# Mutating a nanobody against a DUF3892 protein

A lysine projects from a strand of the target, a DUF3892 domain-containing protein from Bacillota, and meets a tyrosine, an asparagine and a glutamate of the nanobody. All structures and binding effects described here are computed predictions, not experimental results.

Target sequence: MKIVKVKKDNYGDIKQVMFDNGQVASVDKAIRMAAKSEINGVNVGRARNGRQTLRSNPDGQSKNNLMNLPTFE

Starting nanobody: QVKLQQSGGGLVQPGGSLRLSCAASESISRDYLLGWYRQAPGNQRELVATISKSGTPNYADSVKGRFTISRDNAKNTVYLQMNNLEPGDTAVYYCNLVLIGPGLDVPEYWGQGTQVTVSS

Backbone model:
Amino acid sequence: MKIVKVKKDNYGDIKQVMFDNGQVASVDKAIRMAAKSEINGVNVGRARNGRQTLRSNPDGQSKNNLMNLPTFE
Amino acid sequence: QVKLQQSGGGLVQPGGSLRLSCAASESISRDYLLGWYRQAPGNQRELVATISKSGTPNYADSVKGRFTISRDNAKNTVYLQMNNLEPGDTAVYYCNLVLIGPGLDVPEYWGQGTQVTVSS
Repeated sequence: MKIVKVKKDNYGDIKQVMFDNGQVASVDKAIRMAAKSEINGVNVGRARNGRQTLRSNPDGQSKNNLMNLPTFE
Repeated sequence: QVKLQQSGGGLVQPGGSLRLSCAASESISRDYLLGWYRQAPGNQRELVATISKSGTPNYADSVKGRFTISRDNAKNTVYLQMNNLEPGDTAVYYCNLVLIGPGLDVPEYWGQGTQVTVSS
């Protein structure tokens, strides 16, 4: 699966993602899917407090791909 | 650049039906995710429905069972059949195409919008 859009909260944090088949998932579910290698181009990161995060894979095209995706509401 | 031409909106009584159309300037048999969004005055634009290249639909909870998204690849057109319309469905409706490619760029295209008004 590939993430194509994101929903952000009022602070700019991603709360939900939309996949290329149109399905919407919470960021927590997307993290679990990424841990199973089910999402192209992302990996599981960790914040300083140990909380898991969803991160774009490093490549030569864009370092912040998730933050540059179109939004949905 | 893909152009989207919308039609089919209007004024309808509660419980009525409308069919929205969105014609694309190029083939929608390409790997597009197609969608309908709506925006009421004073609100953010919200997702209504999507349909994948394979024909799998997804709906917002507020419209499930009342709205049906469909596609006709021969006519390069996506439709939204809206049944049992309620005053809360009053909004400008926008069609949307997202090109699914191998890269990280996700090109997005919007229709011009069509007004749907549900009033007695």

Residues are numbered sequentially along each chain, without an antibody numbering scheme, and all mutations are in the binder. The lysine is target K5, which forms hydrogen bonds with binder Y37 and N96 and a salt bridge with binder E108. Nearby, binder L33, L47 and T50 gather around target M18, while the CDR3 loop reaches target K2, V4, N65 and L69. Each round starts from the baseline, the best design so far.

## I100F and G101R

What happens when CDR3 takes I100F and G101R? Predicted affinity falls sharply. Binder I100 rests against target V4 and D20, and the G101 backbone hydrogen-bonds to target K2. The mutant has no reliable docked structure. Crowding, or a positive charge beside that lysine, could be responsible.

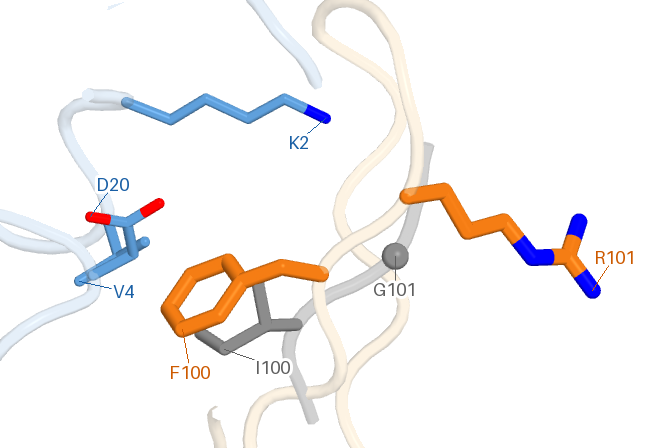
I100F and G101R are shown with old side chains in gray, new ones in orange, and target K2, V4 and D20 in blue. Here and below, any dashes link polar atoms that lie close in one sampled model; the text follows the consensus of the predictions, so the two can differ.

## L33F and S52N

How do L33F in CDR1 and S52N in CDR2 fare? They are predicted to impair binding severely. Binder L33 lies against target M18, D20 and G22, and S52 touches target N21. Larger side chains may not fit this turn, though the mutant's position is too uncertain to tell.

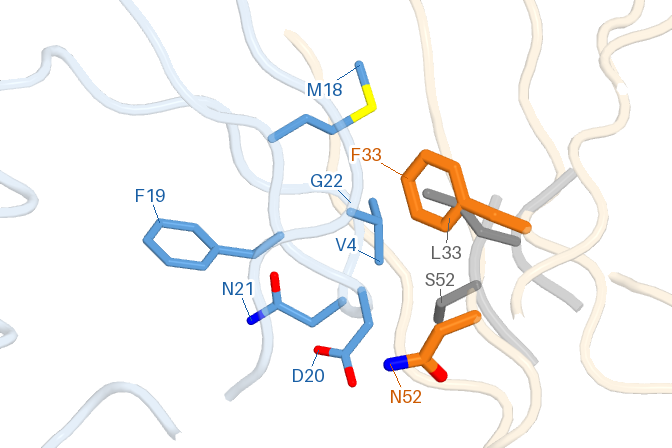
L33F and S52N appear beside target M18, D20, N21 and G22.

## L33V and E108A

What about smaller side chains, with L33V and E108A? Predicted affinity is far lower, and no dependable complex emerges. Valine shortens the reach toward target M18, while alanine in CDR3 cannot keep the salt bridge to target K5. Either loss could matter.

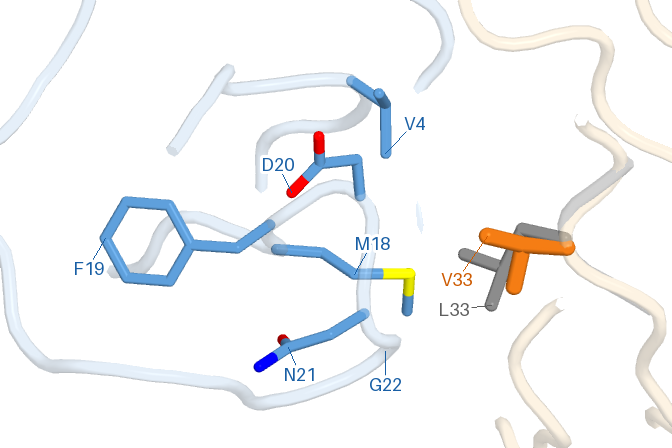
L33V is overlaid on the baseline pose near target M18, D20 and G22.

## L104Q

What does L104Q do on its own in CDR3? It is predicted to be very harmful. The leucine contacts target N65, whereas the glutamine variant cannot be placed reliably. Glutamine is similar in size but polar, which suggests that this position needs hydrophobic character.

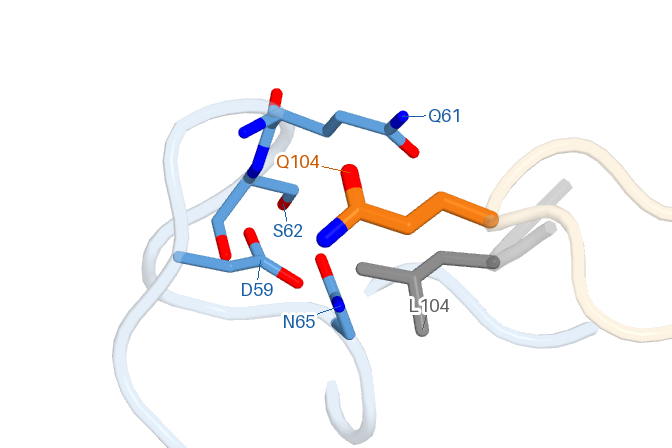
L104Q is laid onto the baseline pose near target D59, Q61, S62 and N65.

## L104F and D105G

What follows from L104F with D105G? Predicted affinity is about the same, and the baseline stays. Binder F104 keeps the contact with target N65, spreads across G41, V42, N64, L66 and L69, and makes a backbone hydrogen bond to N64. Binder position 105 merely grazes target K2 before and N64 after. The broader contact brings no net gain, perhaps because glycine loosens the loop.

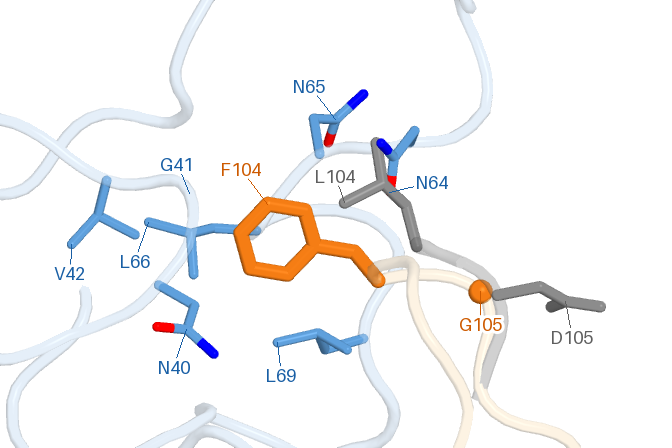
L104F and D105G are shown with target G41, V42, N64, N65, L66 and L69.

## N96S and G101A

How does CDR3 respond to N96S and G101A? Predicted affinity falls steeply, leaving no trustworthy binding geometry. Serine may be too short for the hydrogen bond to target K5, and alanine may disturb the backbone that bonds to target K2.

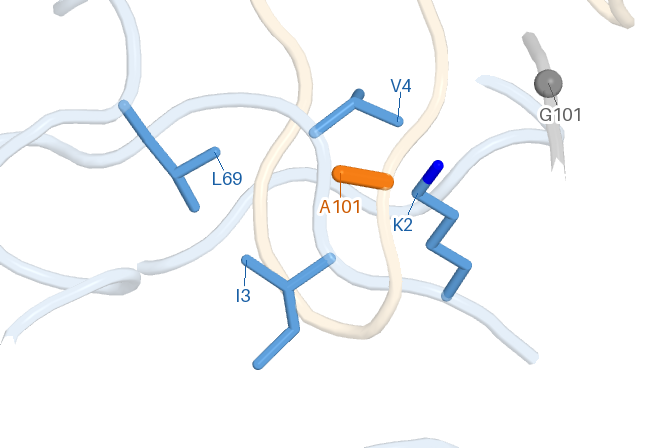
G101A is superimposed on the baseline pose by target K2, I3, V4 and L69.

## N96G and I100V

And if the mutations are N96G and I100V? The pair is predicted to impair binding greatly, and its contacts cannot be assigned. Glycine removes the amide that bonds to target K5, while valine offers less surface to target V4 and D20. Their effects cannot be separated here.

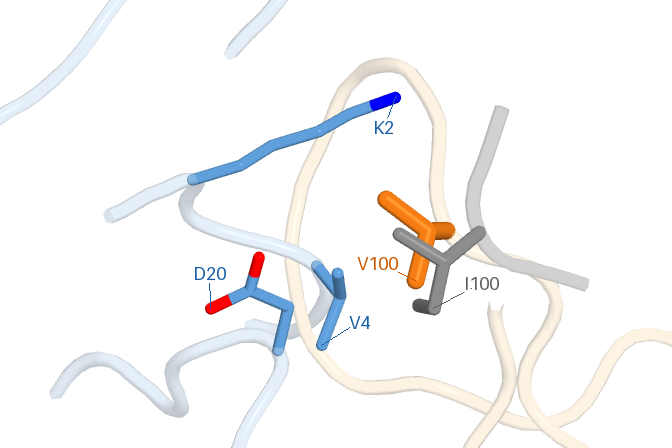
I100V is placed on the baseline pose beside target K2, V4 and D20.

## V98Y

What does V98Y do in CDR3? Predicted affinity is lower. Valine only brushes target V4 and K5, whereas tyrosine presses against both, and binder Y37 gains contact with target F72. However, binder L33, Q44 and I100 lose their contacts with target D20, E73 and V4, respectively. The ring seems to win local contact by displacing other parts of the interface.

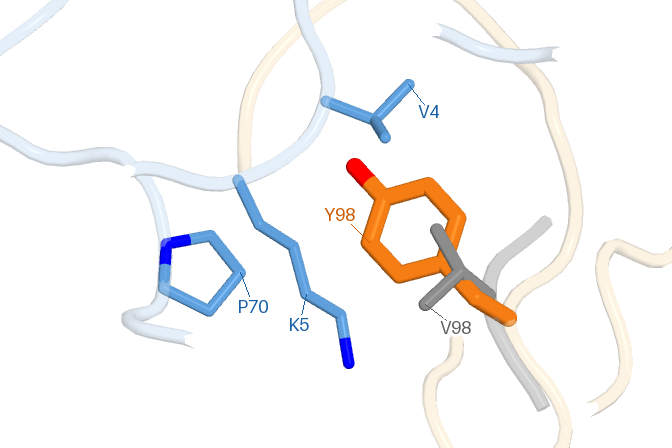
V98Y is drawn with target V4, K5 and P70.

## L33Y and T50D

Where does L33Y lead when joined by T50D in CDR2? Predicted affinity is much lower, with no credible docking. Both original residues touch target M18, and a bulky phenol or a charged carboxylate plausibly suits that nonpolar side chain poorly.

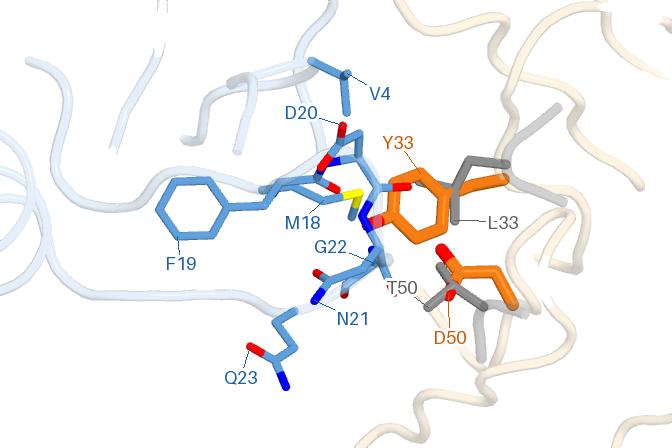
L33Y and T50D are overlaid on the baseline pose around target M18, D20 and G22.

## N96Q and V106L

How do N96Q and V106L, each one carbon larger, play out in CDR3? Predicted affinity falls a long way, and the mutant's placement is unresolved. Binder N96 bonds to target K5, and V106 sits against target V4 and L69. Since both mutations preserve the chemistry, length or shape probably matters at one or both positions.

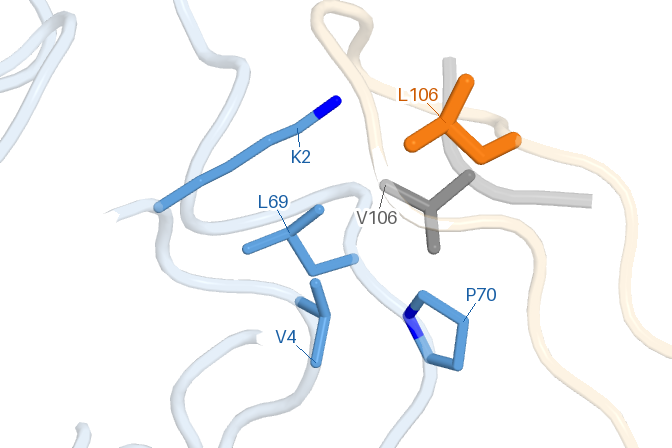
V106L is superimposed on the baseline pose next to target K2, V4, L69 and P70.

## L33P and S52K

What is the effect of L33P with S52K? The combination is predicted to be highly harmful. No clear arrangement replaces the old contacts with target M18, D20, N21 and G22. Proline may distort the binder's backbone, and lysine may be too long for the serine's place.

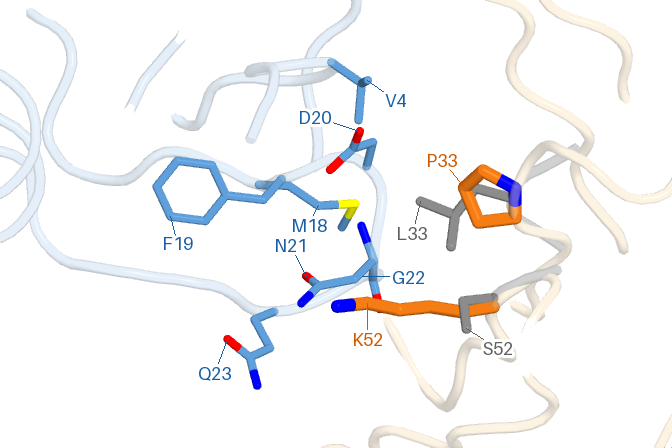
L33P and S52K are laid onto the baseline pose near target M18, D20, N21 and G22.

## G101S and G103S

What comes of G101S and G103S in CDR3? Predicted affinity is far lower. Both glycines hydrogen-bond to target K2 through their backbones, and the serine variant yields no convincing complex. Glycine allows backbone angles that other residues disfavor, so at least one serine may alter the loop's shape.

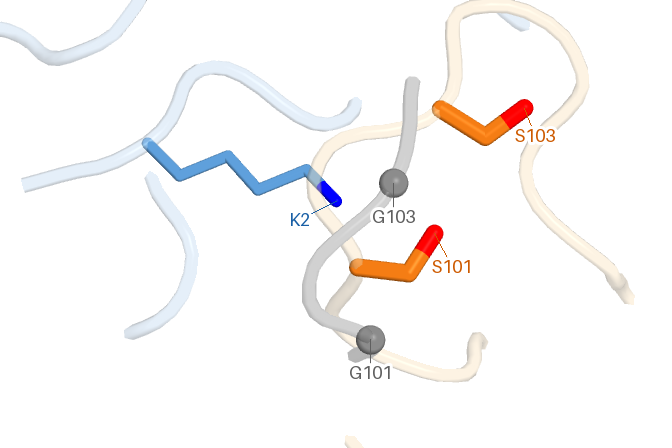
G101S and G103S are placed on the baseline pose with target K2.

## T56S and L99R

How does the binder fare with T56S in CDR2 and L99R in CDR3? Together they are predicted to impair binding badly, and the bound arrangement becomes uncertain. Binder T56 only skims target N21, and L99 makes no lasting contact with the target, so the contacts do not explain this result. The leucine might help support CDR3.

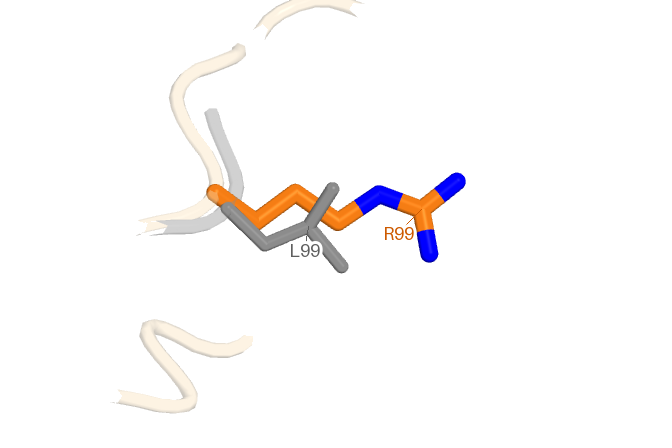
L99R is overlaid on the baseline pose, with no target residue near enough to draw.

## P57T and D105I

What do P57T in CDR2 and D105I in CDR3 bring? Predicted affinity rises, and this design replaces the starting nanobody as the baseline. Where binder D105 hardly reaches target K2, I105 rests against target K63, possibly along the nonpolar stem of that lysine. Binder Y37 also gains contact with target F72. Neither proline nor threonine at binder position 57 steadily touches the target, but an indirect contribution cannot be excluded.

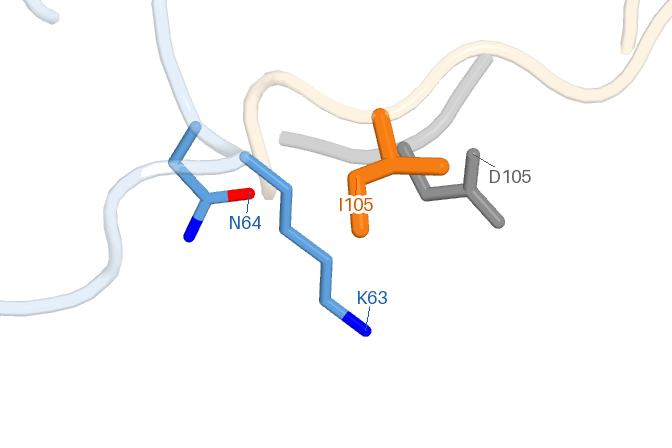
D105I is shown beside target K63 and N64.

## G103P and I105N

Where do G103P and I105N take CDR3? They are predicted to improve binding, and both join the baseline. Binder position 103 trades its backbone hydrogen bond to target K2 for contact with target N40. Position 105 gives up target K63 and only brushes N64. Meanwhile, binder V98 gains contact with target V4, and binder L104 with target N65 and L66. Proline may stiffen the loop in a shape that seats the leucine better, although neither mutation is tested alone.

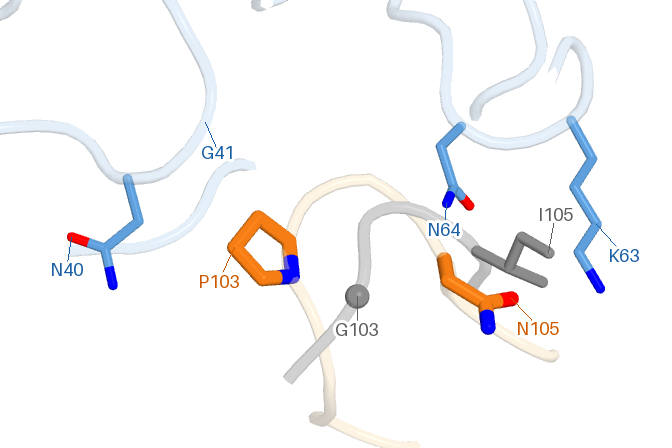
G103P and I105N appear with target N40, G41, K63 and N64.

## P103D and L104F

What happens with P103D and L104F? Predicted affinity falls, so the baseline stays. Binder D103 regains the backbone hydrogen bond to target K2 but loses target N40. Binder L104 by now touches target S56, N64, N65, L66 and L69, while phenylalanine keeps only the last three and adds G41. Binder V98 also loses target V4. Because L104F was earlier part of a pair predicted to be harmless, removing the proline is a plausible cause, but the ring may also fit this altered loop less well.

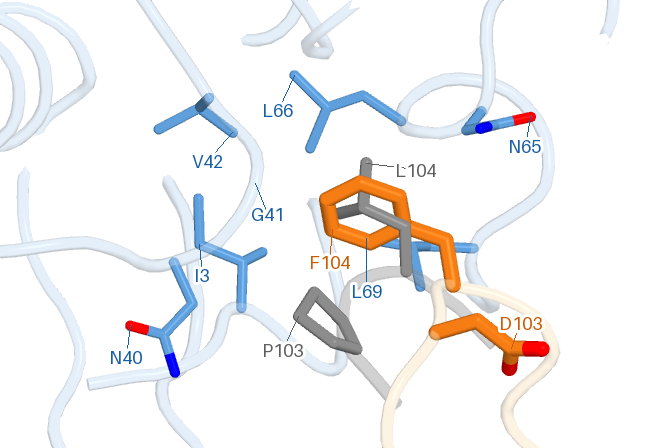
P103D and L104F are drawn with target N40, G41, N65, L66 and L69.

## P107E

How does the single CDR3 mutation P107E turn out? Predicted affinity is higher, and the glutamate enters the baseline. Neither residue makes a persistent contact with the target, so the effect appears indirect, perhaps through a shift in the loop. Binder N105 gains a hydrogen bond to target N64, and binder P103 now touches target K2. Against that, binder L33, V98 and L104 lose contact with target D20, V4 and L69, respectively, and binder D31 comes close to the like charge of target D20.

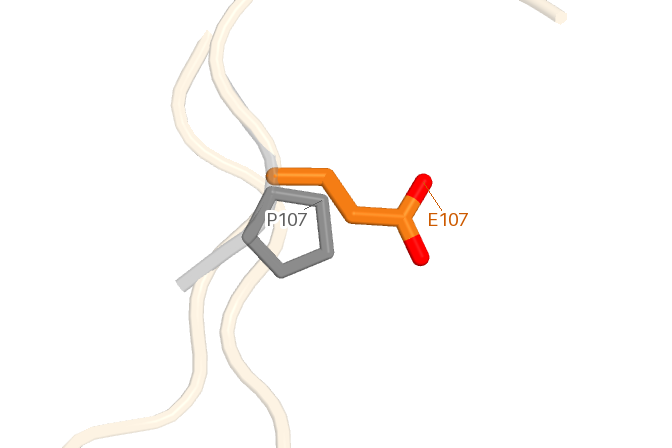
P107E is shown with no target residue close enough to appear.

## L33H and P103H

What results from two histidines, L33H and P103H? Predicted affinity falls sharply. Binder H33 swaps the leucine's contacts with target M18 and G22 for a hydrogen bond to the backbone of target D20. Binder H103 touches target D59 instead of K2 and N40. Although binder D31 gains a salt bridge with target K2, binder G101 loses its hydrogen bond there, and I100 and V106 lose target D20 and V4, respectively. The new polar contacts seem unable to make up for the disturbed fit.

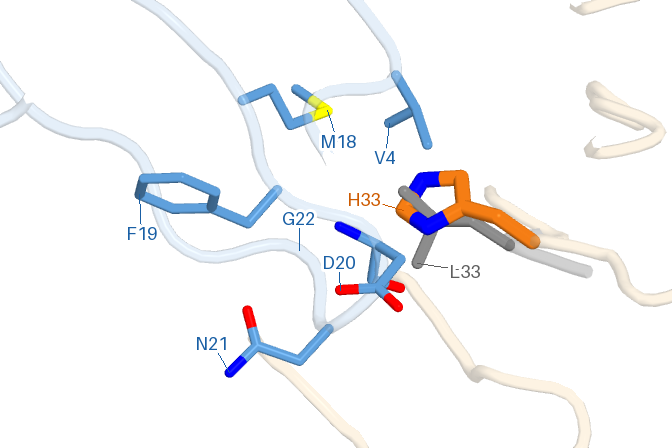
L33H appears beside target M18, D20, N21 and G22.

## L33S and N58H

What about L33S with N58H in CDR2? This pair is predicted to be very harmful and gives no dependable bound structure. Serine offers little of the nonpolar surface that leucine presents to target M18 and G22. Binder N58 hydrogen-bonds to the backbone of target N21 and lies against G22 and Q23, an arrangement that histidine may not reproduce.

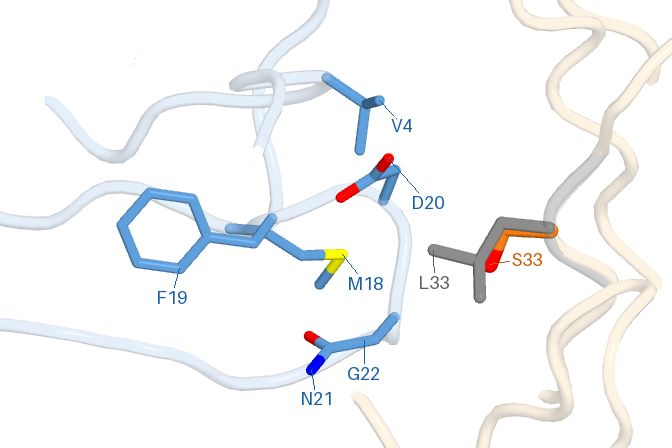
L33S is laid onto the baseline pose near target M18, D20 and G22.

## The resulting design and what the target wants

The best design overall carries P57T, G103P, D105N and P107E. Its predicted affinity is far higher than that of the starting nanobody, and its interface is modelled with confidence.

Final nanobody: QVKLQQSGGGLVQPGGSLRLSCAASESISRDYLLGWYRQAPGNQRELVATISKSGTTNYADSVKGRFTISRDNAKNTVYLQMNNLEPGDTAVYYCNLVLIGPPLNVEEYWGQGTQVTVSS

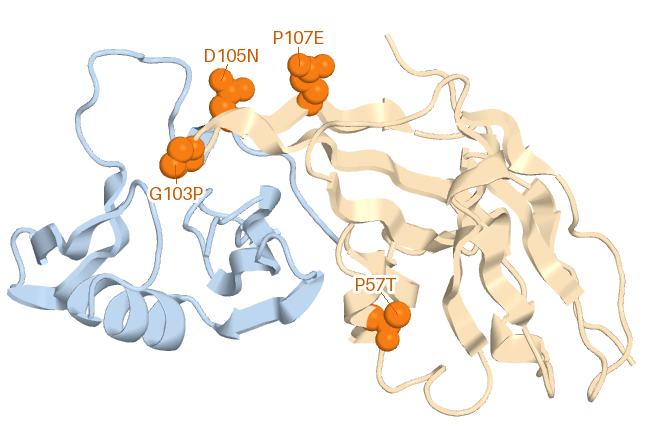
The whole final complex is shown with the target in pale blue, the binder in pale orange, and side chains that differ from the start as orange spheres.

The predictions favor a binder that meets target K5 with hydrogen bonds from Y37 and N96 and a negative charge from E108. They favor leucines at binder positions 33 and 47 against target M18, with the amide of binder N58 bonding to the backbone of target N21. In CDR3, the preferred design sets aliphatic I100 and V106 against target V4, keeps G101 for its backbone bond to target K2, and places hydrophobic L104 by target V42, N65 and L66. Binder P103 and N105 reach target N40 and N64, while E107 appears to help without touching the target.

The clearest things to avoid, each predicted to be harmful alone, are polar glutamine at binder position 104 and bulky tyrosine at 98. Every replacement of binder L33, N96, I100 or G101 also comes with far lower predicted affinity, though always alongside a second mutation. The predictions therefore favor leaving those residues in place and tuning the loop around L104.